The binder, a nanobody, covers a patch of helices and an adjoining loop on a transcriptional regulator from Acinetobacter. All structures and binding effects described here are computed, and none is measured.

Target sequence: MSNQIHIDEEIMKMSAYVENMKQDSDRGAVLSFAAALEERLKEIIILFLRDSKSASELLNGFNAPLGTFSAKILMAHALGLITDKEFKEIQTLRKIRNRFAHSWENIDFETNDIKAILYTLPVIGLSPEEKSKPKAYFYNWAGLLLARLLWRNNYSKKEKRKEGEFDNLSKVIDNHPHLL

Starting binder: EVQLVESGGGVVQPGGSLRLSCAASGFNFSQFDMHWVRQAPGKGPEWVSSILTIGNLKLYADSVKGRFTISRDNSKNTLYLQMNSLRPEDTALYYCARTRRFSEEGEEILRSIDYSSQGTLVTVSS

Predicted complex (target, then binder):
Amino acid sequence: MSNQIHIDEEIMKMSAYVENMKQDSDRGAVLSFAAALEERLKEIIILFLRDSKSASELLNGFNAPLGTFSAKILMAHALGLITDKEFKEIQTLRKIRNRFAHSWENIDFETNDIKAILYTLPVIGLSPEEKSKPKAYFYNWAGLLLARLLWRNNYSKKEKRKEGEFDNLSKVIDNHPHLL
Amino acid sequence: EVQLVESGGGVVQPGGSLRLSCAASGFNFSQFDMHWVRQAPGKGPEWVSSILTIGNLKLYADSVKGRFTISRDNSKNTLYLQMNSLRPEDTALYYCARTRRFSEEGEEILRSIDYSSQGTLVTVSS
């Protein structure tokens, strides 16, 4: 009940966020989407880690070890919280973002090299008309990825780490009775 | 009470067009992913199209891409399916459905439906 209510509220906030990005320049949309992705990864990681001061210190505060987008991507992937395919998708976004961030030119999704990178991203269910429109392609890919990662919260909660149960001498002897 | 009431079915020649409507009531329409599903005579249900709450994203089955267009009007609580270039194999009972759980795959969408309409028959014949 309460978990479903919180997810419904987050879906509505995310939907409004995606709709507002459509009003942005292509550069602004890419930057906003990267920020939303970083927040999704942070949430996925914190829900998976033990509730502890250590988990908070990794992710929050000045100079947190997992405080950067790059660090969150690597940690989420290393923990198995995002797939190899999702990892590649996010790295492709970083290429697009870097292209926008380092250009004096007036570039957008119709710019040839940006469009070529964009069309390597996986999309499902788009009409041929929508596939031919780079902006529509981006928003469909971005929205689907955000939705998928929001629902990834359920996996992180289910698989939340707990303190390990480590063997003592008694357990070692029971498992290897020949050692006596 | 959740209600979904569809309309717009009928008989049309190959190459023709129809527009299906689905009026929703009893829930906050704008908060739910909505879908069109069809069932041809003697076959199981087939997911046709979805319109998601997130980004108002539209998804289509391969069999209908480029010919069908899903849309919604949240102010009228109405879902639409514009069907163009209709073929005999599009003959089916068409119904609208909602899901609460996100999915982007047709088989998972079908398993996630919590409410659906009764259906409207679309017959495409020469």

Each candidate is made from the running best, initially the starting binder, and compared with it. Target residues are marked as such; all others are the binder's.

## Candidate 1

Predicted affinity for asparagine 56 to threonine with arginine 101 to proline: compromised. Neither this candidate nor the start can be placed reliably on the target, so contacts offer no explanation. The start remains the running best.

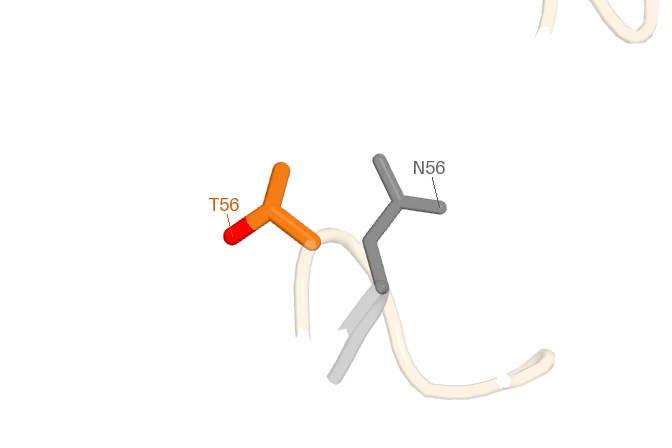
Asparagine 56 to threonine, with the old binder overlaid on the new pose, the old side chain gray and the new orange; target residues, blue elsewhere, are too distant to draw. The close-ups each come from a single predicted structure, whose polar contacts are dashed; only those that persist from model to model count as bonds in the text.

## Candidate 2

Together, glutamine 31 to serine, leucine 52 to methionine and lysine 58 to arginine seem to enhance predicted affinity greatly. A defined pose appears, in which Ser31 hydrogen-bonds to target Asp8. Met52 grazes target Leu144, and Arg58 lightly contacts target Gly125, Leu126, Glu130 and Asn140. No single substitution can be credited, and all three carry forward.

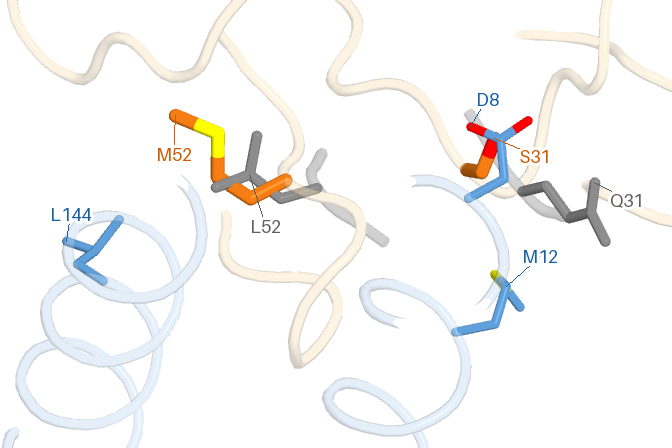
Glutamine 31 to serine and leucine 52 to methionine, with target Asp8, Met12 and Leu144.

## Candidate 3

What serine 30 to valine, asparagine 56 to lysine and glutamate 104 to glutamine produce is much weaker predicted binding. Beforehand, Ser30 and Asn56 only brush target Met12 and Glu19, respectively, while Glu104 forms a salt bridge with target Arg148. Afterwards the pose is uncertain. Losing that charge pair is one plausible cause.

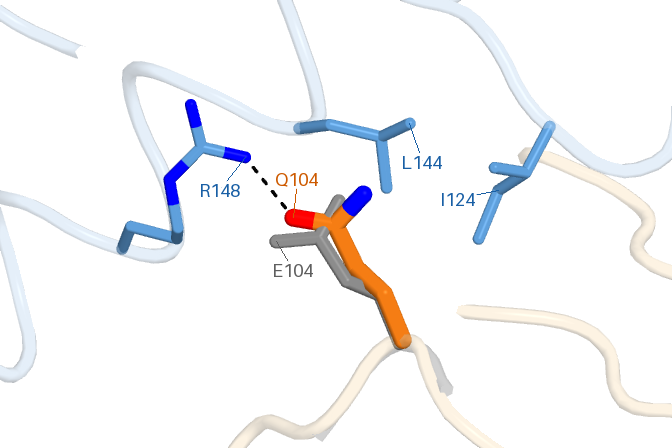
Glutamate 104 to glutamine, with target Ile124, Leu144 and Arg148.

## Candidate 4

In the leucine 57 to arginine variant, modelled recognition of the target is far poorer. Leu57 rests against target Asn140, Gly143 and Leu144, whereas the variant has no dependable placement. A long, charged side chain probably fits badly so close to the helix.

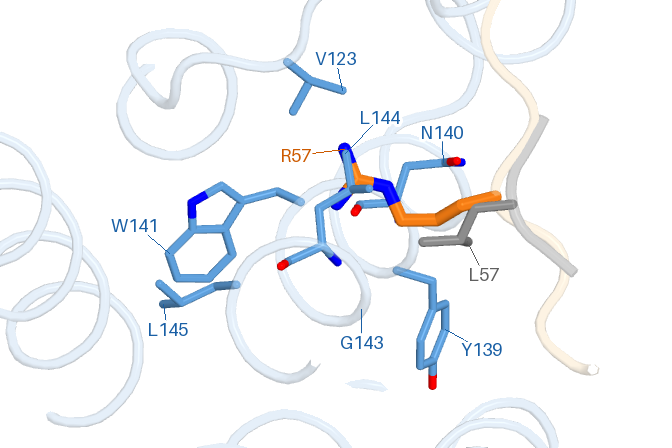
Leucine 57 to arginine, overlaid on the earlier pose, with target Asn140, Gly143 and Leu144.

## Candidate 5

Predicted affinity for leucine 57 to alanine: improved. Ala57 keeps the contacts with target Asn140, Gly143 and Leu144, and Arg58 gains a backbone hydrogen bond to target Asn140. Leu59 trades target Gly125 for Ile124, and Tyr60 loses its packing against target Ser127. The smaller side chain may let this strand settle closer to the helix. This becomes the running best.

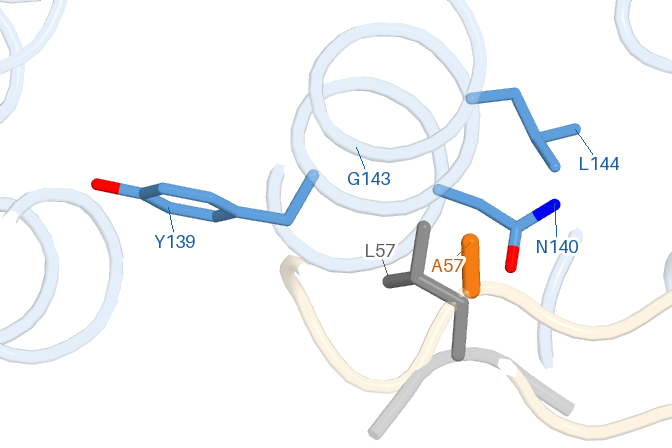
Leucine 57 to alanine, with target Asn140, Gly143 and Leu144.

## Candidate 6

Phenylalanine 102 to aspartate seems to diminish predicted affinity sharply. The Phe102 ring lies against target Leu144, Ala147, Arg148 and Trp151; with aspartate, no convincing complex emerges. Despite the nearby arginine, a small acid apparently cannot replace that broad nonpolar contact.

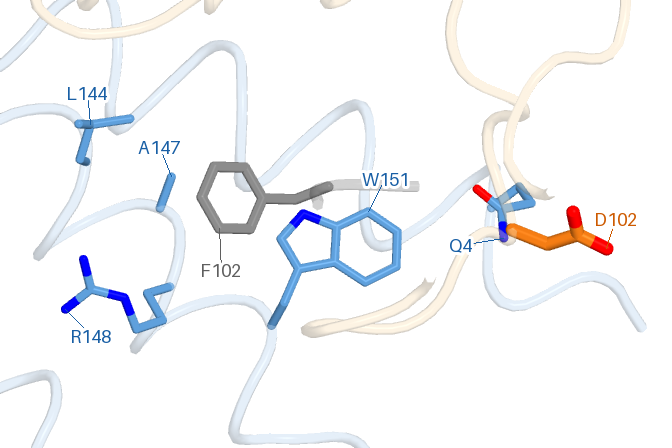
Phenylalanine 102 to aspartate, overlaid on the earlier pose, with target Leu144, Ala147, Arg148 and Trp151.

## Candidate 7

What leucine 59 to phenylalanine produces is much weaker computed binding. Leu59 sits against target Ile124 and Leu144, where loop meets helix, and the variant's pose is unresolved. Both side chains are hydrophobic, so the ring's size or shape is the likelier problem.

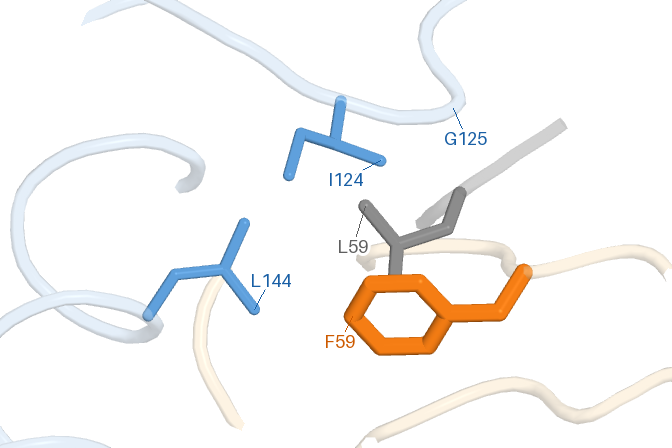
Leucine 59 to phenylalanine, with target Ile124, Gly125 and Leu144.

## Candidate 8

With alanine 57 to isoleucine and leucine 59 to glutamine, predicted recognition of the target is poorer. Ile57 keeps alanine's partners. Gln59 hydrogen-bonds to the backbone of target Ile124 and contacts target Gly125, but gives up target Leu144. Tyr60 regains target Ser127, while Arg58 loses its backbone bond to target Asn140. Added bulk at 57 or lost nonpolar contact at 59 could be responsible. Neither substitution is kept.

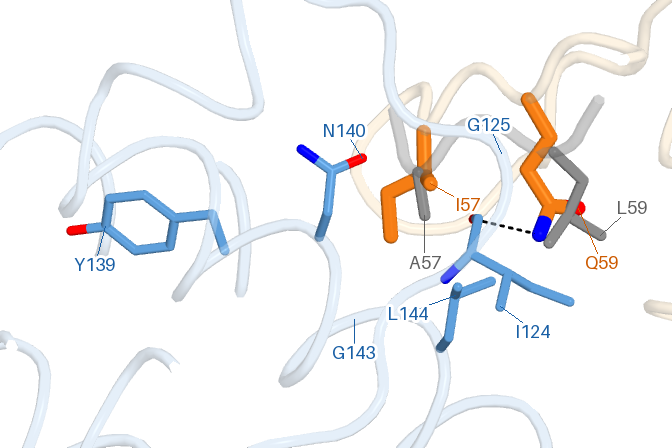
Alanine 57 to isoleucine and leucine 59 to glutamine, with target Ile124, Gly125, Asn140 and Leu144.

## Candidate 9

Predicted affinity for arginine 100 to proline, arginine 101 to glutamate and serine 103 to leucine: severely compromised. In the running best, Arg101 leans on target Trp151, Arg100 skims it, and Ser103 has no consistent partner. The candidate cannot be placed with confidence. Proline may distort the loop carrying Phe102, though either other substitution could contribute.

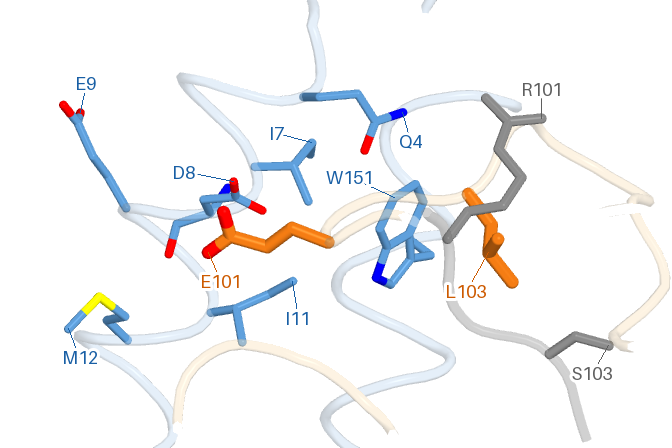
Arginine 101 to glutamate and serine 103 to leucine, overlaid on the earlier pose, with target Gln4, Asp8, Ile11 and Trp151.

## Candidate 10

Methionine 52 to leucine with glutamate 104 to threonine seems to diminish modelled affinity greatly. Met52 packs against target Leu144, which Leu52 hardly reaches. Thr104 contacts target Ile124, abandoning glutamate's contact with target Leu144 and salt bridge to target Arg148. The pose shifts: Arg58 gains a backbone bond with target Gly125, but Thr53 loses target Ile11 and Ser15, and Ala57 loses target Asn140. The missing salt bridge is again a suspect, though not tested alone.

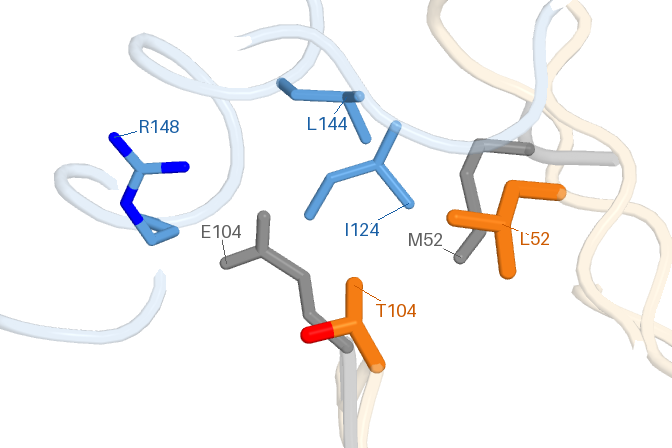
Glutamate 104 to threonine and methionine 52 to leucine, with target Ile124, Leu144 and Arg148.

## Candidate 11

What arginine 58 to threonine and arginine 100 to glutamate produce is essentially unaltered predicted binding. Thr58 replaces a salt bridge to target Glu130 with a hydrogen bond and keeps the backbone bond to target Asn140. Position 100 remains at the fringe of target Trp151. These similar contacts may explain the tolerance. Candidate 5 stays the running best.

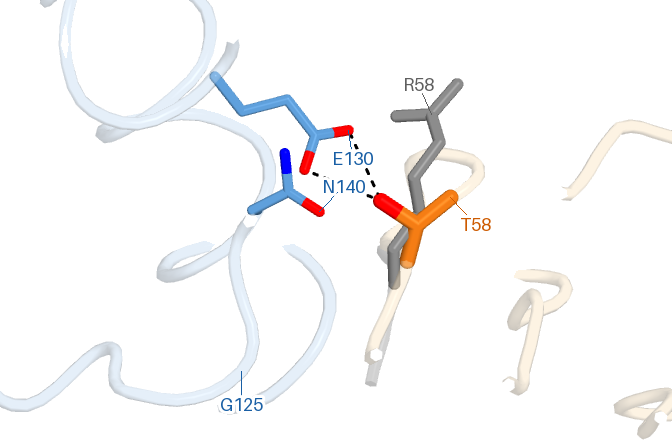
Arginine 58 to threonine, with target Gly125, Glu130 and Asn140.

## Candidate 12

With phenylalanine 32 to aspartate and glutamate 104 to arginine, computed recognition of the target is far poorer. No reliable pose remains. Phe32 had slight contact with target Asp8 and Glu104 paired with target Arg148, so each substitution may bring like charges together.

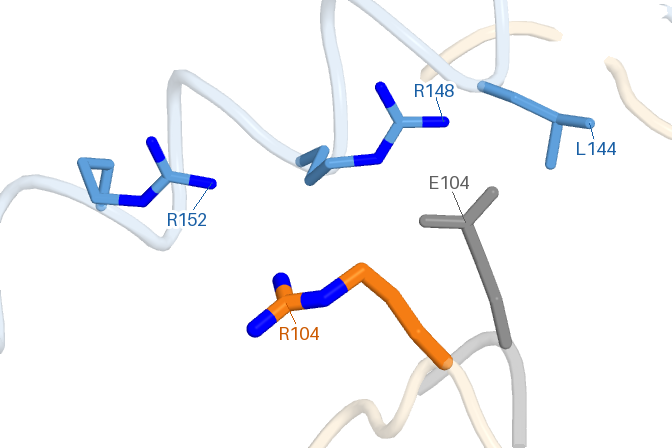
Glutamate 104 to arginine, overlaid on the earlier pose, with target Leu144, Arg148 and Arg152.

## Candidate 13

Predicted affinity for isoleucine 54 to asparagine: severely compromised. Ile54 nestles between helices, against target Met14, Gly143 and Ala147, and the variant lacks a trustworthy pose. Burying a polar amide in this nonpolar recess is probably costly.

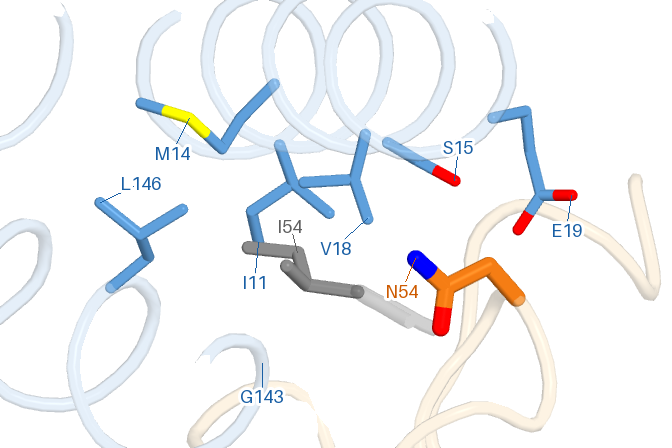
Isoleucine 54 to asparagine, overlaid on the earlier pose, with target Ile11, Met14, Ser15 and Gly143.

## Candidate 14

Arginine 58 to lysine with leucine 59 to histidine seems to diminish predicted affinity steeply. The pose becomes uncertain. Lysine retains the charge that pairs with target Glu130, whereas histidine puts a polar ring where leucine meets target Ile124 and Leu144. Candidates 7 and 11 make position 59 the likelier cause, without clearing lysine.

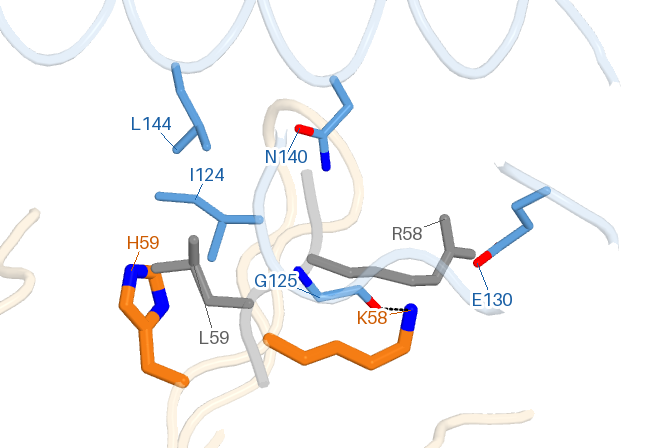
Arginine 58 to lysine and leucine 59 to histidine, with target Ile124, Glu130, Asn140 and Leu144.

## Candidate 15

What isoleucine 54 to tyrosine and phenylalanine 102 to isoleucine produce is much weaker modelled binding. The complex is no longer well defined. Tyrosine may overfill the recess beside target Met14, and isoleucine may cover less of the surface around target Trp151; the two effects cannot be separated.

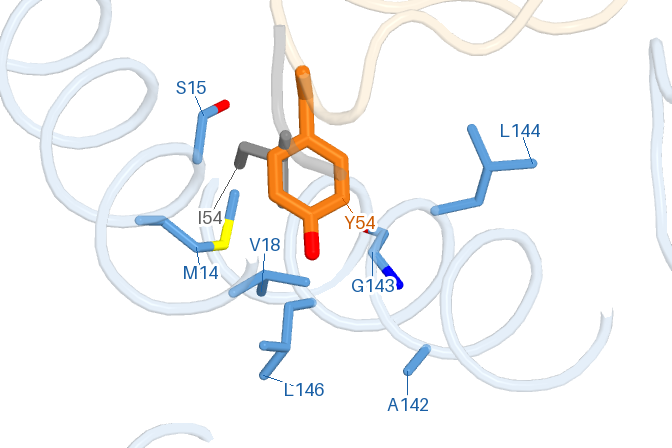
Isoleucine 54 to tyrosine, with target Met14, Ser15, Val18 and Gly143.

## Candidate 16

With alanine 57 to valine and arginine 101 to phenylalanine, predicted recognition of the target is far better. Val57 keeps target Asn140 and Leu144 but not Gly143, and Phe101 takes over arginine's contact with target Trp151. Ile54 gains target Ile11, Asn56 hydrogen-bonds to target Glu19, and Leu59 moves from target Ile124 to Gly125.

Arg58 loses its backbone bond to target Asn140, so that bond appears dispensable. Aromatic packing at 101, a snugger fit at 57, or both may explain the gain. This becomes the running best.

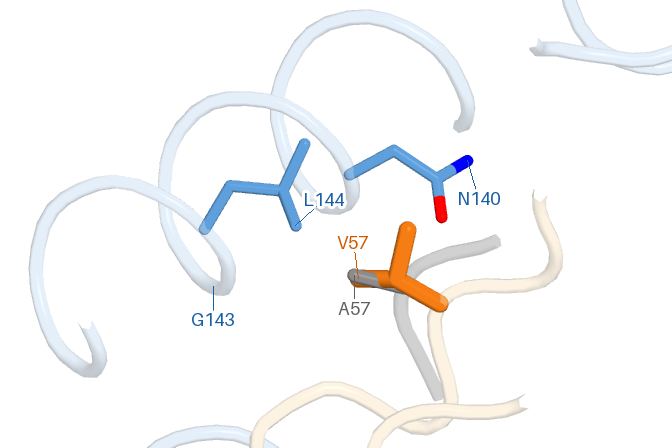
Alanine 57 to valine, with target Asn140, Gly143 and Leu144.

## Candidate 17

Predicted affinity for serine 31 to valine with threonine 53 to aspartate: severely compromised. Ser31 hydrogen-bonds to target Asp8 and contacts target Met12, while Thr53 lies on target Ile11 and makes a backbone hydrogen bond to target Ser15. The candidate has no credible placement, perhaps because valine lacks the hydroxyl or aspartate puts charge against a nonpolar neighbor.

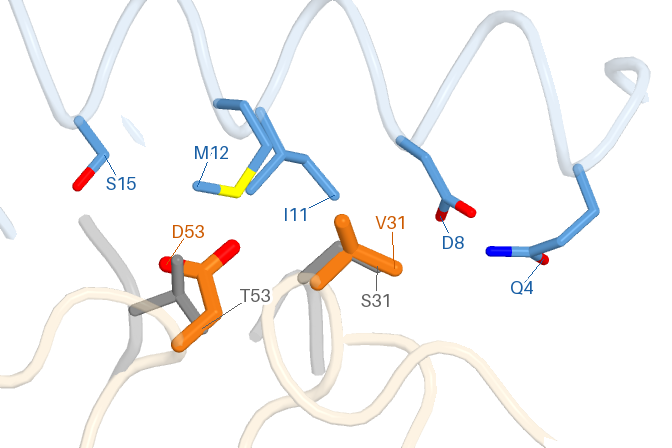
Serine 31 to valine and threonine 53 to aspartate, overlaid on the earlier pose, with target Asp8, Ile11, Met12 and Ser15.

## Candidate 18

Methionine 52 to tryptophan seems to diminish computed affinity greatly. Met52 only grazes target Leu144, yet the variant cannot be positioned reliably. Light contact need not mean spare room, and the rigid indole probably crowds the target or neighboring binder residues.

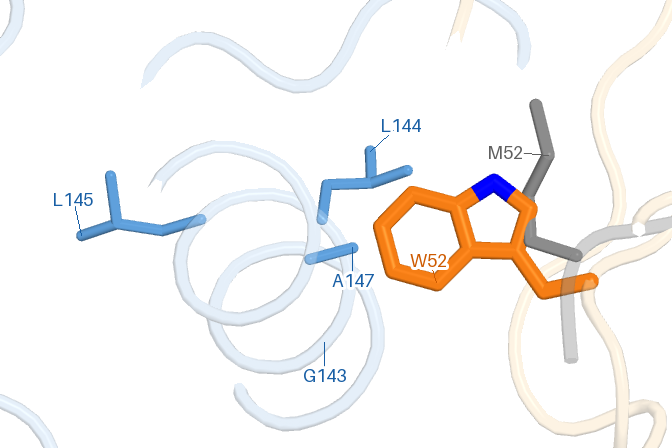
Methionine 52 to tryptophan, overlaid on the earlier pose, with target Gly143, Leu144 and Ala147.

## The overall best

Candidate 16 ranks best, with far stronger predicted binding than the start and a confidently modelled interface. It differs from the start at Ser31, Met52, Val57, Arg58 and Phe101.

Final binder: EVQLVESGGGVVQPGGSLRLSCAASGFNFSSFDMHWVRQAPGKGPEWVSSIMTIGNVRLYADSVKGRFTISRDNSKNTLYLQMNSLRPEDTALYYCARTRFFSEEGEEILRSIDYSSQGTLVTVSS

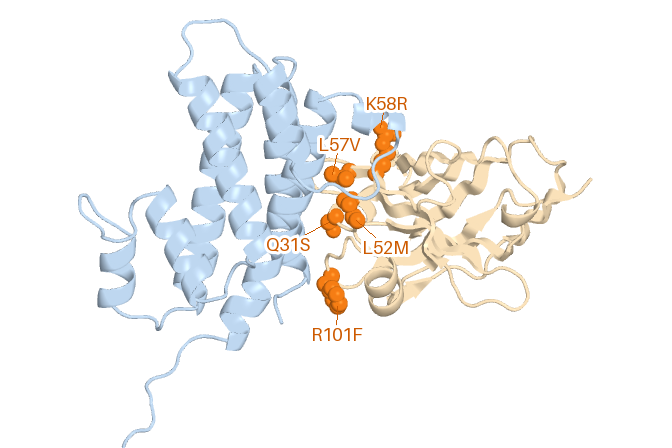
The whole final complex, with the target pale blue, the binder pale orange and side chains that differ from the start as orange spheres.

## What this target wants

The predictions favor a closely fitted hydrophobic center: Ile54 between the target helices, Leu59 between the target loop and Leu144, and Phe102 across target Leu144, Ala147, Arg148 and Trp151. Single substitutions support each of these. They also favor a compact nonpolar residue at 57 and, on evidence from combined substitutions, methionine at 52 and an aromatic ring at 101 against target Trp151.

Around that center, the favored designs match polar partners: Glu104 with target Arg148, Ser31 with target Asp8, Thr53 with target Ser15, Asn56 with target Glu19, and arginine or threonine at 58 with target Glu130. None of these positions is tested alone. Backbone hydrogen bonds from Gly55 to target Lys22 and from Tyr60 to target Gly125 complete the rim.

The predictions argue against tryptophan at 52, phenylalanine at 59, asparagine at 54, arginine at 57 and aspartate at 102, and less directly against removing the acid at 104. They suggest keeping the center nonpolar without overfilling it, and placing charges where the target offers an opposite one.